# An antibody Fv against a Sistotremastrum DRBM domain-containing protein

The starting design was an antibody Fv whose heavy chain (HC) and light chain (LC) sat across the strands, a loop and a helix of a DRBM domain-containing protein from Sistotremastrum.

Target sequence: MADFKAVILGHTFVSSTQKPYVTQLTELAAQNRVTLEWAEVREGPEQTTIWYCYPIVNGQAWASYNQAGSSKKEAKEKSAAETVRMLRRSNGGK

Starting design: VH: EVQLVQSGAEVKKPGESLKISCKGSGYSFNAYLIGWVRQMPGKGLEWMGFILSALERANYAPSFQGQVTISADKSISTAYLQWSSLKASDTAMYYCARFGLRVGPGAYDSWGQGTLVTVSS VL: DIQMTQSPSSLSASVGDRVTITCRASQSVDNKLAWYQQKPGKAPKLLIYAADTLESGVPSRFSGSGSGTDFTLTISSLQPEDFATYYCQQGLIVPYTFGQGTKVEIK

Predicted complex (target, then binder):
């Protein structure tokens, strides 16, 4: 059974404005039969709403990769990028 | 105002079952993780696990996997910690806490008042 | 699992002293580090999150620093209400482990 963290670590991600990390993670999850969903949480007064997003992988909340944005889309993209960045850093930076 | 209110103290005998509760209010309960933390008498804090109420799926620290059940009833904004058969070593204070998204991963910005569980012959 | 080691386990200090507590992670936790204060019979209270950011309502005499594996909580001038036990917690990798605690006692 593929560990999605290991799958992410082994994949070459593209830094491009034309291919968001959300898209890349979604494709990678599908290729590995991993269910990838997103928690999307709104906070703050209506005038200054803040969105928080983090991945839910096979029903397990990956809340450590939570990121904020002014929209769901922005928060989700930031969280996807953070997931890739933090996994690579915690793997010892080799 | 975010509040987490826990059920009252329990005095039990070894082998009995127990389910303690943590009811949240003042925020969108189902969208936040609720964690459980054990503190044995005179000891430090131990992370036991969490649940995202909306998914009703818990995650456990390895040492607590299979030892307790974490659950939630999203219709009444309540999380639970449950033992099928208590041991004397389960004597401790148990806290629930909300994972605060603003404060970042793994930081608990609101805590329940604690539930003291005493298990003795 | 990431082990969190606090130093010292306890200390005695006088009102007005500068107090420094350290927390070491067994592997990098980036800035995903929180500090809590706990007084006897009370729930822990969040003091510092993201290694160095004060929670709302926390006195400015508290400060946090560090990243990666080494973190410090500093109380610049200890007050009578600061005699408590302090815990660090990493929030990067489940399980979100706590340090063993540092008890700050009156000298």
């Amino acid at each position: 059974m593929a560990d999605f963290k290991a799958v992410i670590l082994g994949h070459t991600f593209v830094s491009s404005t034309q291919k968001p990390y959300v898209t890349q993670l979604t494709e990678l999850a599908a290729q590995n039969r991993v269910t990838l969903e997103w928690a999307e949480v709104r906070e703050g007064p209506e005038q200054t709403t803040i969105w928080y997003c983090y991945p839910i992988v096979n029903g397990q909340a990956w809340a450590s990769y939570n990121q904020a944005g002014s929209s769901k889309k922005e928060a989700k993209e930031k969280s996807a990028a953070e997931t890739v960045r933090m996994l690579r850093r915690s793997n010892g930076g080799k | 105002e975010v509040q987490l209110v826990q059920s009252g103290a329990e005095v039990k005998k070894p082998g009995e079952s127990l389910k303690i509760s943590c009811k949240g209010s003042g925020y969108s309960f189902n969208a936040y993780l609720i964690g459980w933390v054990r503190q044995m008498p005179g000891k430090g804090l131990e992370w036991m696990g969490f649940i995202l109420s909306a998914l009703e799926r818990a995650n456990y620290a390895p040492s607590f996997q299979g030892q307790v059940t974490i659950s939630a009833d999203k219709s009444i904004s309540t999380a639970y910690l449950q033992w099928s058969s208590l041991k004397a070593s389960d004597t401790a204070m148990y806290y629930c806490a909300r994972f605060g998204l603003r404060v970042g991963p793994g930081a608990y910005d609101s805590w329940g008042q604690g539930t003291l569980v005493t298990v003795s012959s | 699992d990431i082990q969190m080691t606090q130093s010292p386990s306890s200390l005695s200090a006088s009102v007005g002293d500068r107090v420094t507590i350290t927390c070491r992670a067994s592997q990098s936790v980036d800035n995903k580090l929180a500090w809590y204060q706990q007084k006897p019979g009370k729930a822990p209270k969040l003091l510092i999150y993201a290694a160095d950011t004060l929670e709302s309502g926390v006195p400015s005499r508290f400060s946090g620093s560090g990243s990666g594996t080494d973190f410090t909580l500093t109380i610049s001038s200890l007050q009578p209400e600061d005699f408590a036990t302090y815990y660090c917690q990493q929030g990067l990798i489940v399980p979100y482990t706590f340090g063993q605690g540092t008890k700050v006692e009156i000298k």

Numbering is sequential along each chain, and residues without an HC or LC label are the target's. All structures and effects described here are model predictions, plausible but untested by experiment.

HC L101 lay against strand residues V41, Y52 and Y54, while HC Y32 hydrogen-bonded to E43 and HC L55 rested on I56. LC G91, LC L92 and LC Y96 hydrogen-bonded to loop residue S64. Around the helix, LC K32 formed a salt bridge with E82, and LC D30 paired with R85 and R89.

## The strand face and the S64 loop

The first variant changed L to F at HC position 52 and R to E at HC position 102, and computed binding went down sharply. The original residues had only grazed the strands. The variant could not be placed reliably, so its contacts offered no explanation.

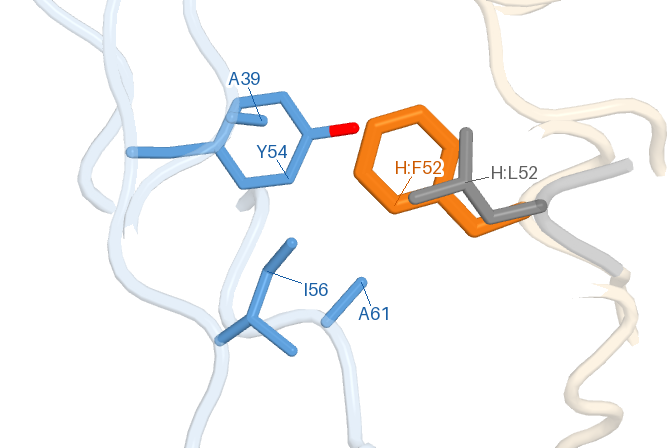
HC L52 (gray) changed to F (orange), overlaid on the parent's pose near target residues Y54, I56 and A61 (blue). Throughout, dashed lines are the polar contacts of just the one model drawn; the text goes by what most predictions agree on, which may be fewer bonds.

Changing L to S at HC position 101 and R to I at HC position 102 greatly reduced predicted binding. No dependable pose emerged. Serine may have been too small to cover V41, Y52 and Y54 as leucine had, but its effect was not isolated.

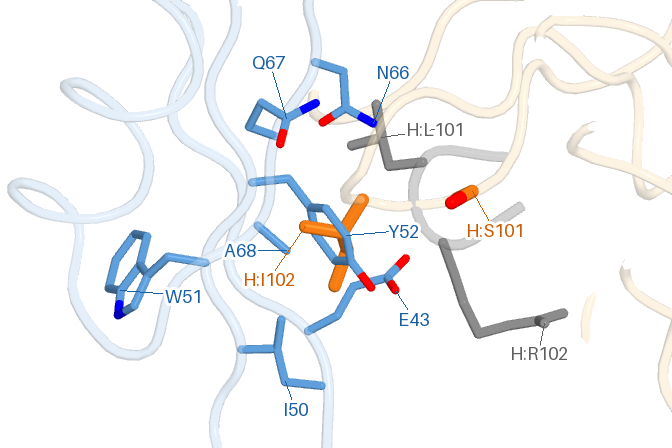
HC L101 to S and HC R102 to I, overlaid on the parent's pose near E43, Y52 and N66.

A variant with G to S at HC position 104, P to D at HC position 105 and K to F at LC position 32 was predicted to bind far more weakly. Its placement was uncertain. Phenylalanine could not keep the salt bridge to E82, and replacing both glycine and the proline beside S64 may have reshaped the HC loop.

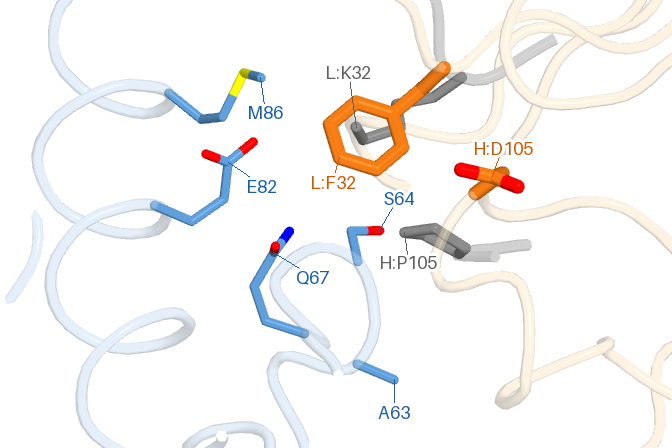
LC K32 to F and HC P105 to D, with S64, E82 and M86.

Together, L to W at HC position 33 and Y to Q at LC position 96 were predicted to destabilize the complex severely. The leucine had brushed Y54, A61 and A63, and the tyrosine had bonded to S64. Crowding or a lost bond was possible, though no trustworthy pose showed either.

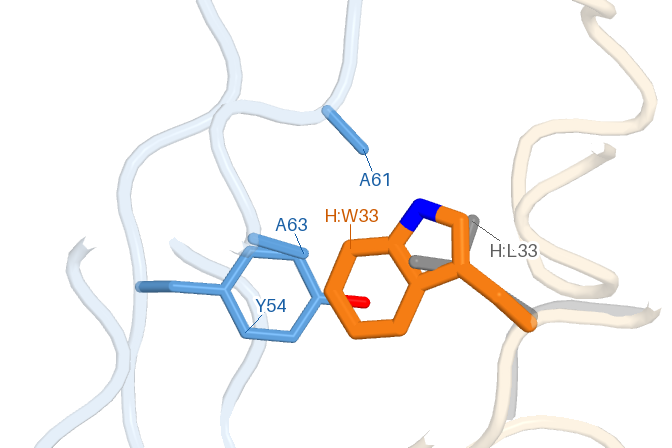
HC L33 to W, overlaid on the parent's pose near Y54, A61 and A63.

## The helix and the outer strands

With D to S at LC position 30 and I to E at LC position 93, predicted binding was essentially unchanged. Serine gave up the salt bridges to R85 and R89, while glutamate only skimmed K5 and S64, suggesting that those bridges were dispensable here. Neither change was kept.

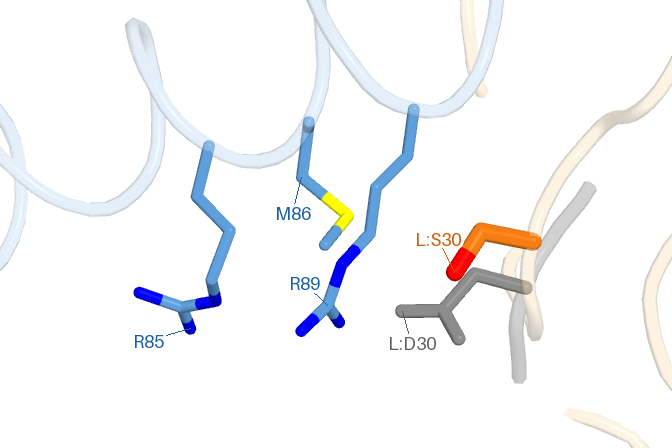
LC D30 to S, with R85, M86 and R89.

Computed binding went down after changing Y to F at HC position 32 and L to R at HC position 52. Phenylalanine lacked the hydroxyl to bond with E43, and arginine brought charge toward Y54 and I56. Without a reliable pose, both explanations remained tentative.

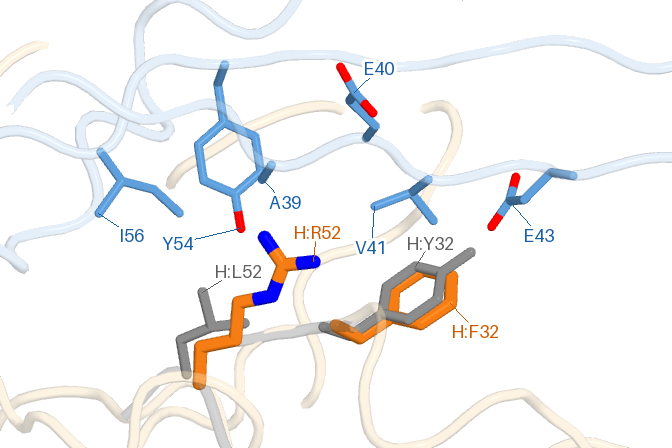
HC L52 to R and HC Y32 to F, overlaid on the parent's pose near V41, E43, Y54 and I56.

Changing K to W at LC position 32 and L to F at LC position 92 reduced predicted binding steeply. The old side chains had met E82 and M86, respectively. Two large rings may have crowded the helix, but the model found no convincing arrangement.

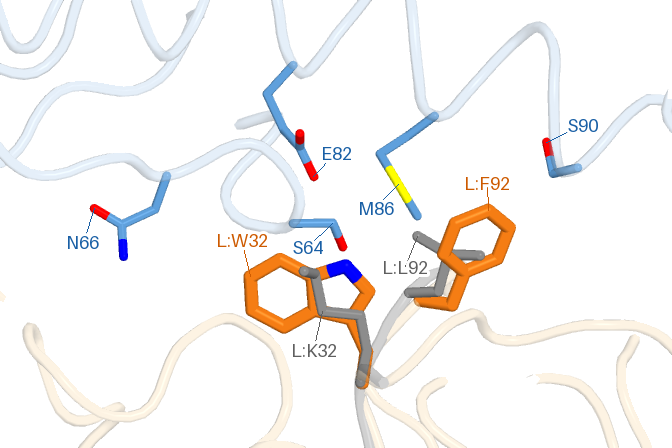
LC L92 to F and LC K32 to W, overlaid on the parent's pose near S64, E82 and M86.

## The heavy-chain loops along the strands

The next variant changed I to T at HC position 34, L to Y at HC position 55 and G to P at HC position 106, and predicted binding improved. HC Y55 kept the contact with I56 and also reached E37. HC P106 met A63, perhaps stiffening its own loop, while HC T34 made no lasting contact. Elsewhere, HC L33 settled against A61 and HC P105 left S64. No single change could be credited, and all three passed into the new parent.

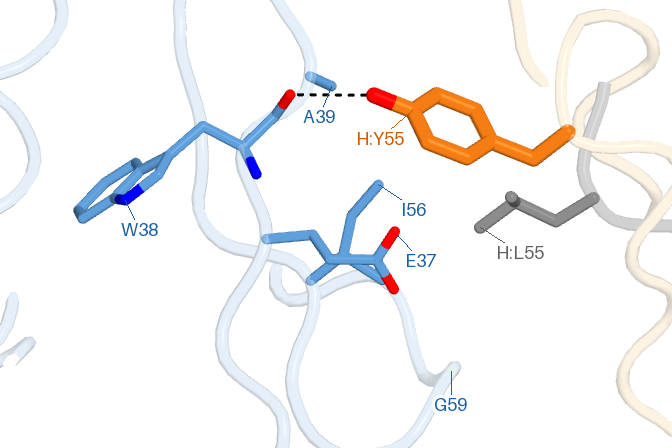
HC L55 to Y, with E37, A39 and I56.

With Y to N at HC position 32 and Y to M at HC position 55, the Fv was predicted to bind more weakly than this parent. Asparagine lost both V41 and E43, and methionine held I56 but not E37. The tyrosines probably covered the strands more fully.

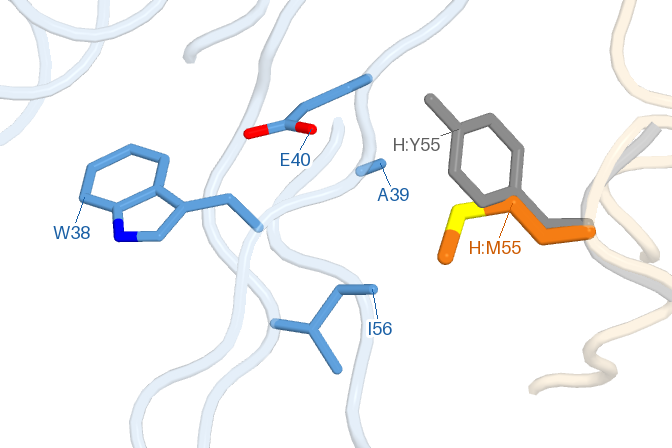
HC Y55 to M near A39 and I56, with the parent overlaid on the variant's pose.

Changing Y to G at HC position 32 and N to Q at HC position 59 left computed binding about level. Glycine also lost V41 and E43, and HC L33 left A61, but the longer glutamine lay against Q60 and bonded to the A61 backbone. Either that gain offset the losses or HC Y32 mattered little. The parent was retained.

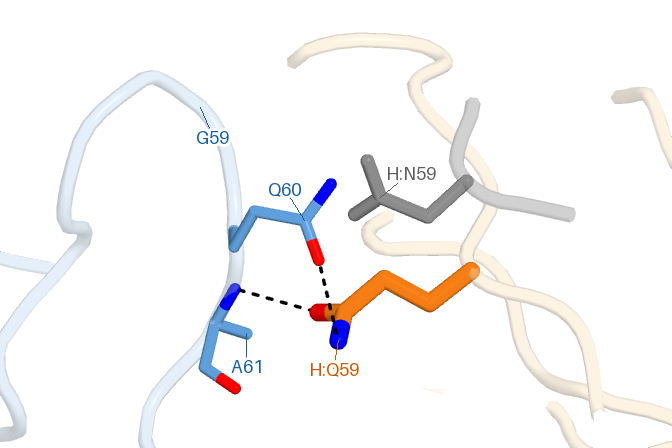
HC N59 to Q, with G59, Q60 and A61.

Predicted binding was reduced by L to F at HC position 101 combined with P to S at HC position 105. Phenylalanine touched the same residues as leucine, and neither residue at HC position 105 held the target steadily. The contacts did not explain the decline.

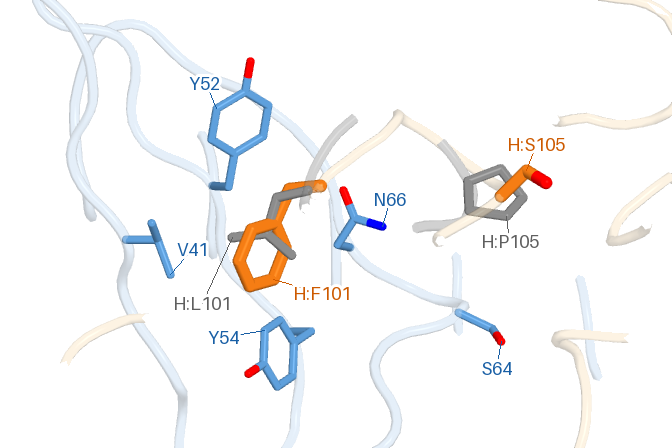
HC L101 to F and HC P105 to S, with V41, Y52, Y54, S64 and N66.

A variant carrying L to Y at HC position 101, I to D at LC position 93 and V to R at LC position 94 was predicted to bind about as tightly as the parent. Tyrosine preserved leucine's packing and added hydrogen bonds to Y54 and N66. LC D93 paired with K5, and LC R94 bonded to Q60. These polar contacts may only have repaid the cost of displacing water, and the changes were not kept.

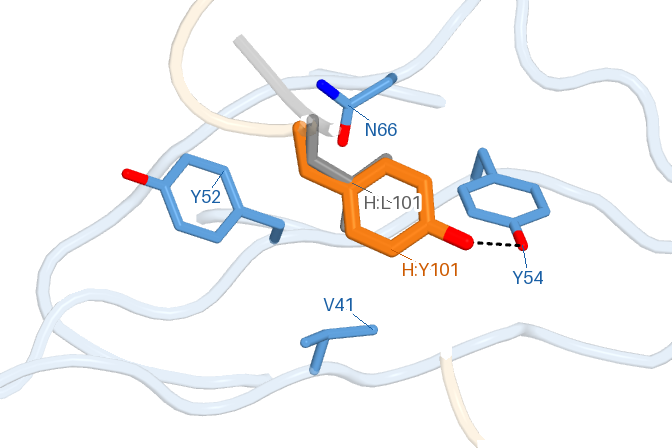
HC L101 to Y, with V41, Y52, Y54 and N66.

## The light chain between S64 and R89

After changing K to Y at LC position 32 and Y to W at LC position 96, computed binding went up greatly. In the parent, the lysine had simply rested on M86, and LC Y96 had grazed A63. Now LC Y32 packed against both S64 and M86 and hydrogen-bonded to E82, while LC W96 bonded to S64. A ring with a polar tip seemed well suited to spanning loop and helix, although the two changes were not separated. HC R57 gained contact with Q60 and the HC G104 backbone bonded to N66, as HC L33 and HC F50 left A61. This variant became the parent.

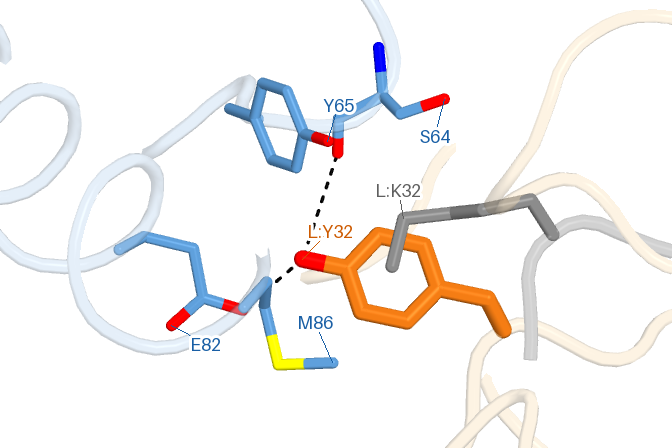
LC K32 to Y, with S64, Y65, E82 and M86.

Changing L to A at LC position 92 and I to E at LC position 93 was predicted to stabilize the complex. Alanine gave up M86, and its backbone bonded to Y65 instead of S64. Where isoleucine had brushed S90, glutamate formed a salt bridge with R89. LC S28 also engaged R89, while LC D30 switched from R89 to R85. The same glutamate had formed no bridge in the earlier variant with LC S30, so its role probably depended on its neighbors. Both changes were carried forward.

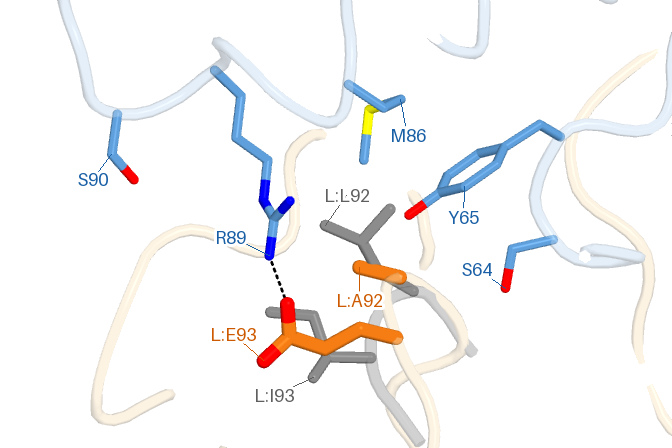
LC L92 to A and LC I93 to E, with S64, Y65, M86 and R89.

## The Y52 patch and the M86 surface

With A to Y at HC position 31 and L to K at HC position 101, predicted binding barely moved. Tyrosine touched V41 as alanine had, but lysine held none of leucine's contacts, and a few other HC contacts lapsed. New packing of HC F50 on A61 and A63, and of HC Y55 on A39, may have compensated. The parent stayed in place.

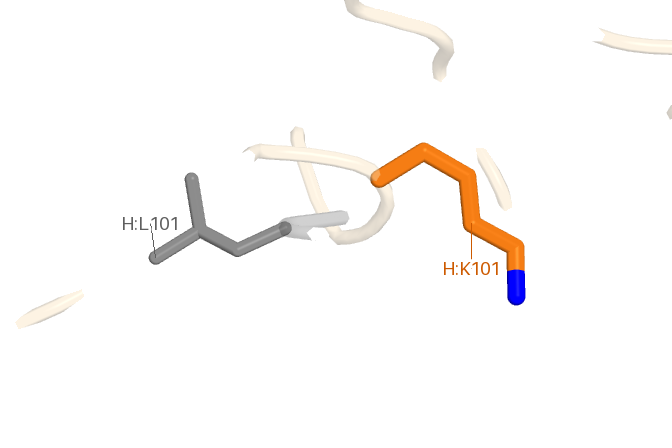
HC L101 to K, with the parent overlaid on the variant's pose.

The combination of L to H at HC position 101 and D to W at LC position 30 was predicted to bind much more weakly. Histidine retained only Y52, and the backbone bonds from HC R102 and HC G104 to N66 disappeared. Tryptophan spread over R85, M86 and R89 but could not form the R85 salt bridge. Losses on either chain could have been responsible.

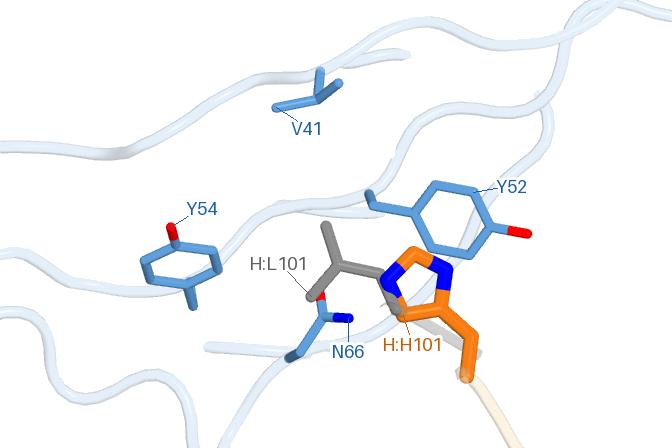
HC L101 to H, with V41, Y52, Y54 and N66.

Changing Y to N at LC position 32 and G to L at LC position 91 sent computed binding down sharply. Asparagine only skimmed S64 and M86, losing tyrosine's hydrogen bonds and its contact with Y65. LC L91 kept the backbone bond to S64. This pointed toward the missing ring, although leucine's added bulk may also have contributed.

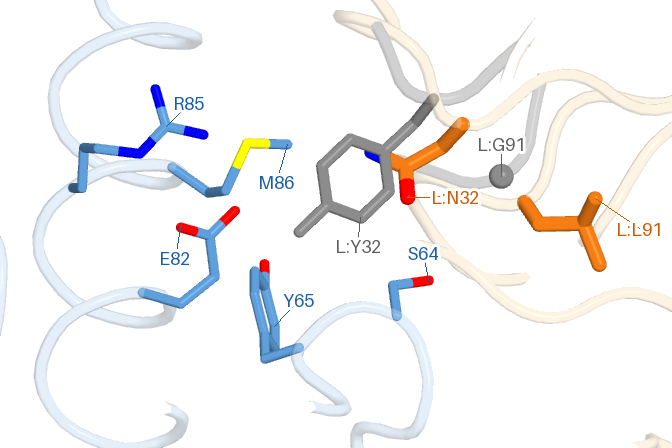
LC Y32 to N and LC G91 to L, with S64, Y65, E82 and M86.

## The whole interface

The best design carried HC T34, HC Y55, HC P106, LC Y32, LC A92, LC E93 and LC W96, and was predicted to bind far more tightly than the start, with a confidently modelled interface.

Final design: VH: EVQLVQSGAEVKKPGESLKISCKGSGYSFNAYLTGWVRQMPGKGLEWMGFILSAYERANYAPSFQGQVTISADKSISTAYLQWSSLKASDTAMYYCARFGLRVGPPAYDSWGQGTLVTVSS VL: DIQMTQSPSSLSASVGDRVTITCRASQSVDNYLAWYQQKPGKAPKLLIYAADTLESGVPSRFSGSGSGTDFTLTISSLQPEDFATYYCQQGAEVPWTFGQGTKVEIK

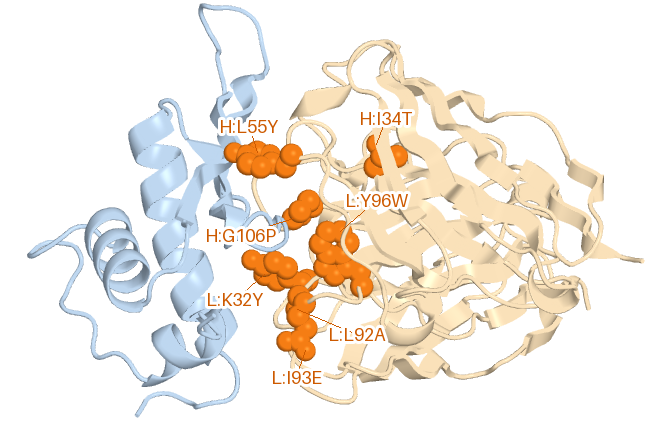
The final complex, with the target pale blue, the binder pale orange and side chains that differ from the start as orange spheres.

The predictions favored a binder that gripped the target's S64 to N66 loop with both chains. Tyrosine at LC position 32 linked that loop to E82 and M86, tryptophan at LC position 96 bonded to S64, and proline at HC position 106 packed against it. Backbone bonds came from small residues at LC positions 91 and 92 and from HC positions 102 and 104.

On the flanks, the predictions favored acidic side chains at LC positions 30 and 93, facing R85 and R89, and tyrosine at HC position 55, over I56. Leucine at HC position 101 suited V41, Y52 and Y54, though tyrosine and lysine were tolerated alongside other changes.

The predictions argued against larger residues at HC positions 33 and 52 or LC positions 30, 91 and 92, against replacing HC P105, and against serine, histidine or phenylalanine at HC position 101. At LC position 32, phenylalanine, tryptophan and asparagine all appeared in variants with much weaker computed binding. Because every variant combined changes, each of these preferences remained an inference.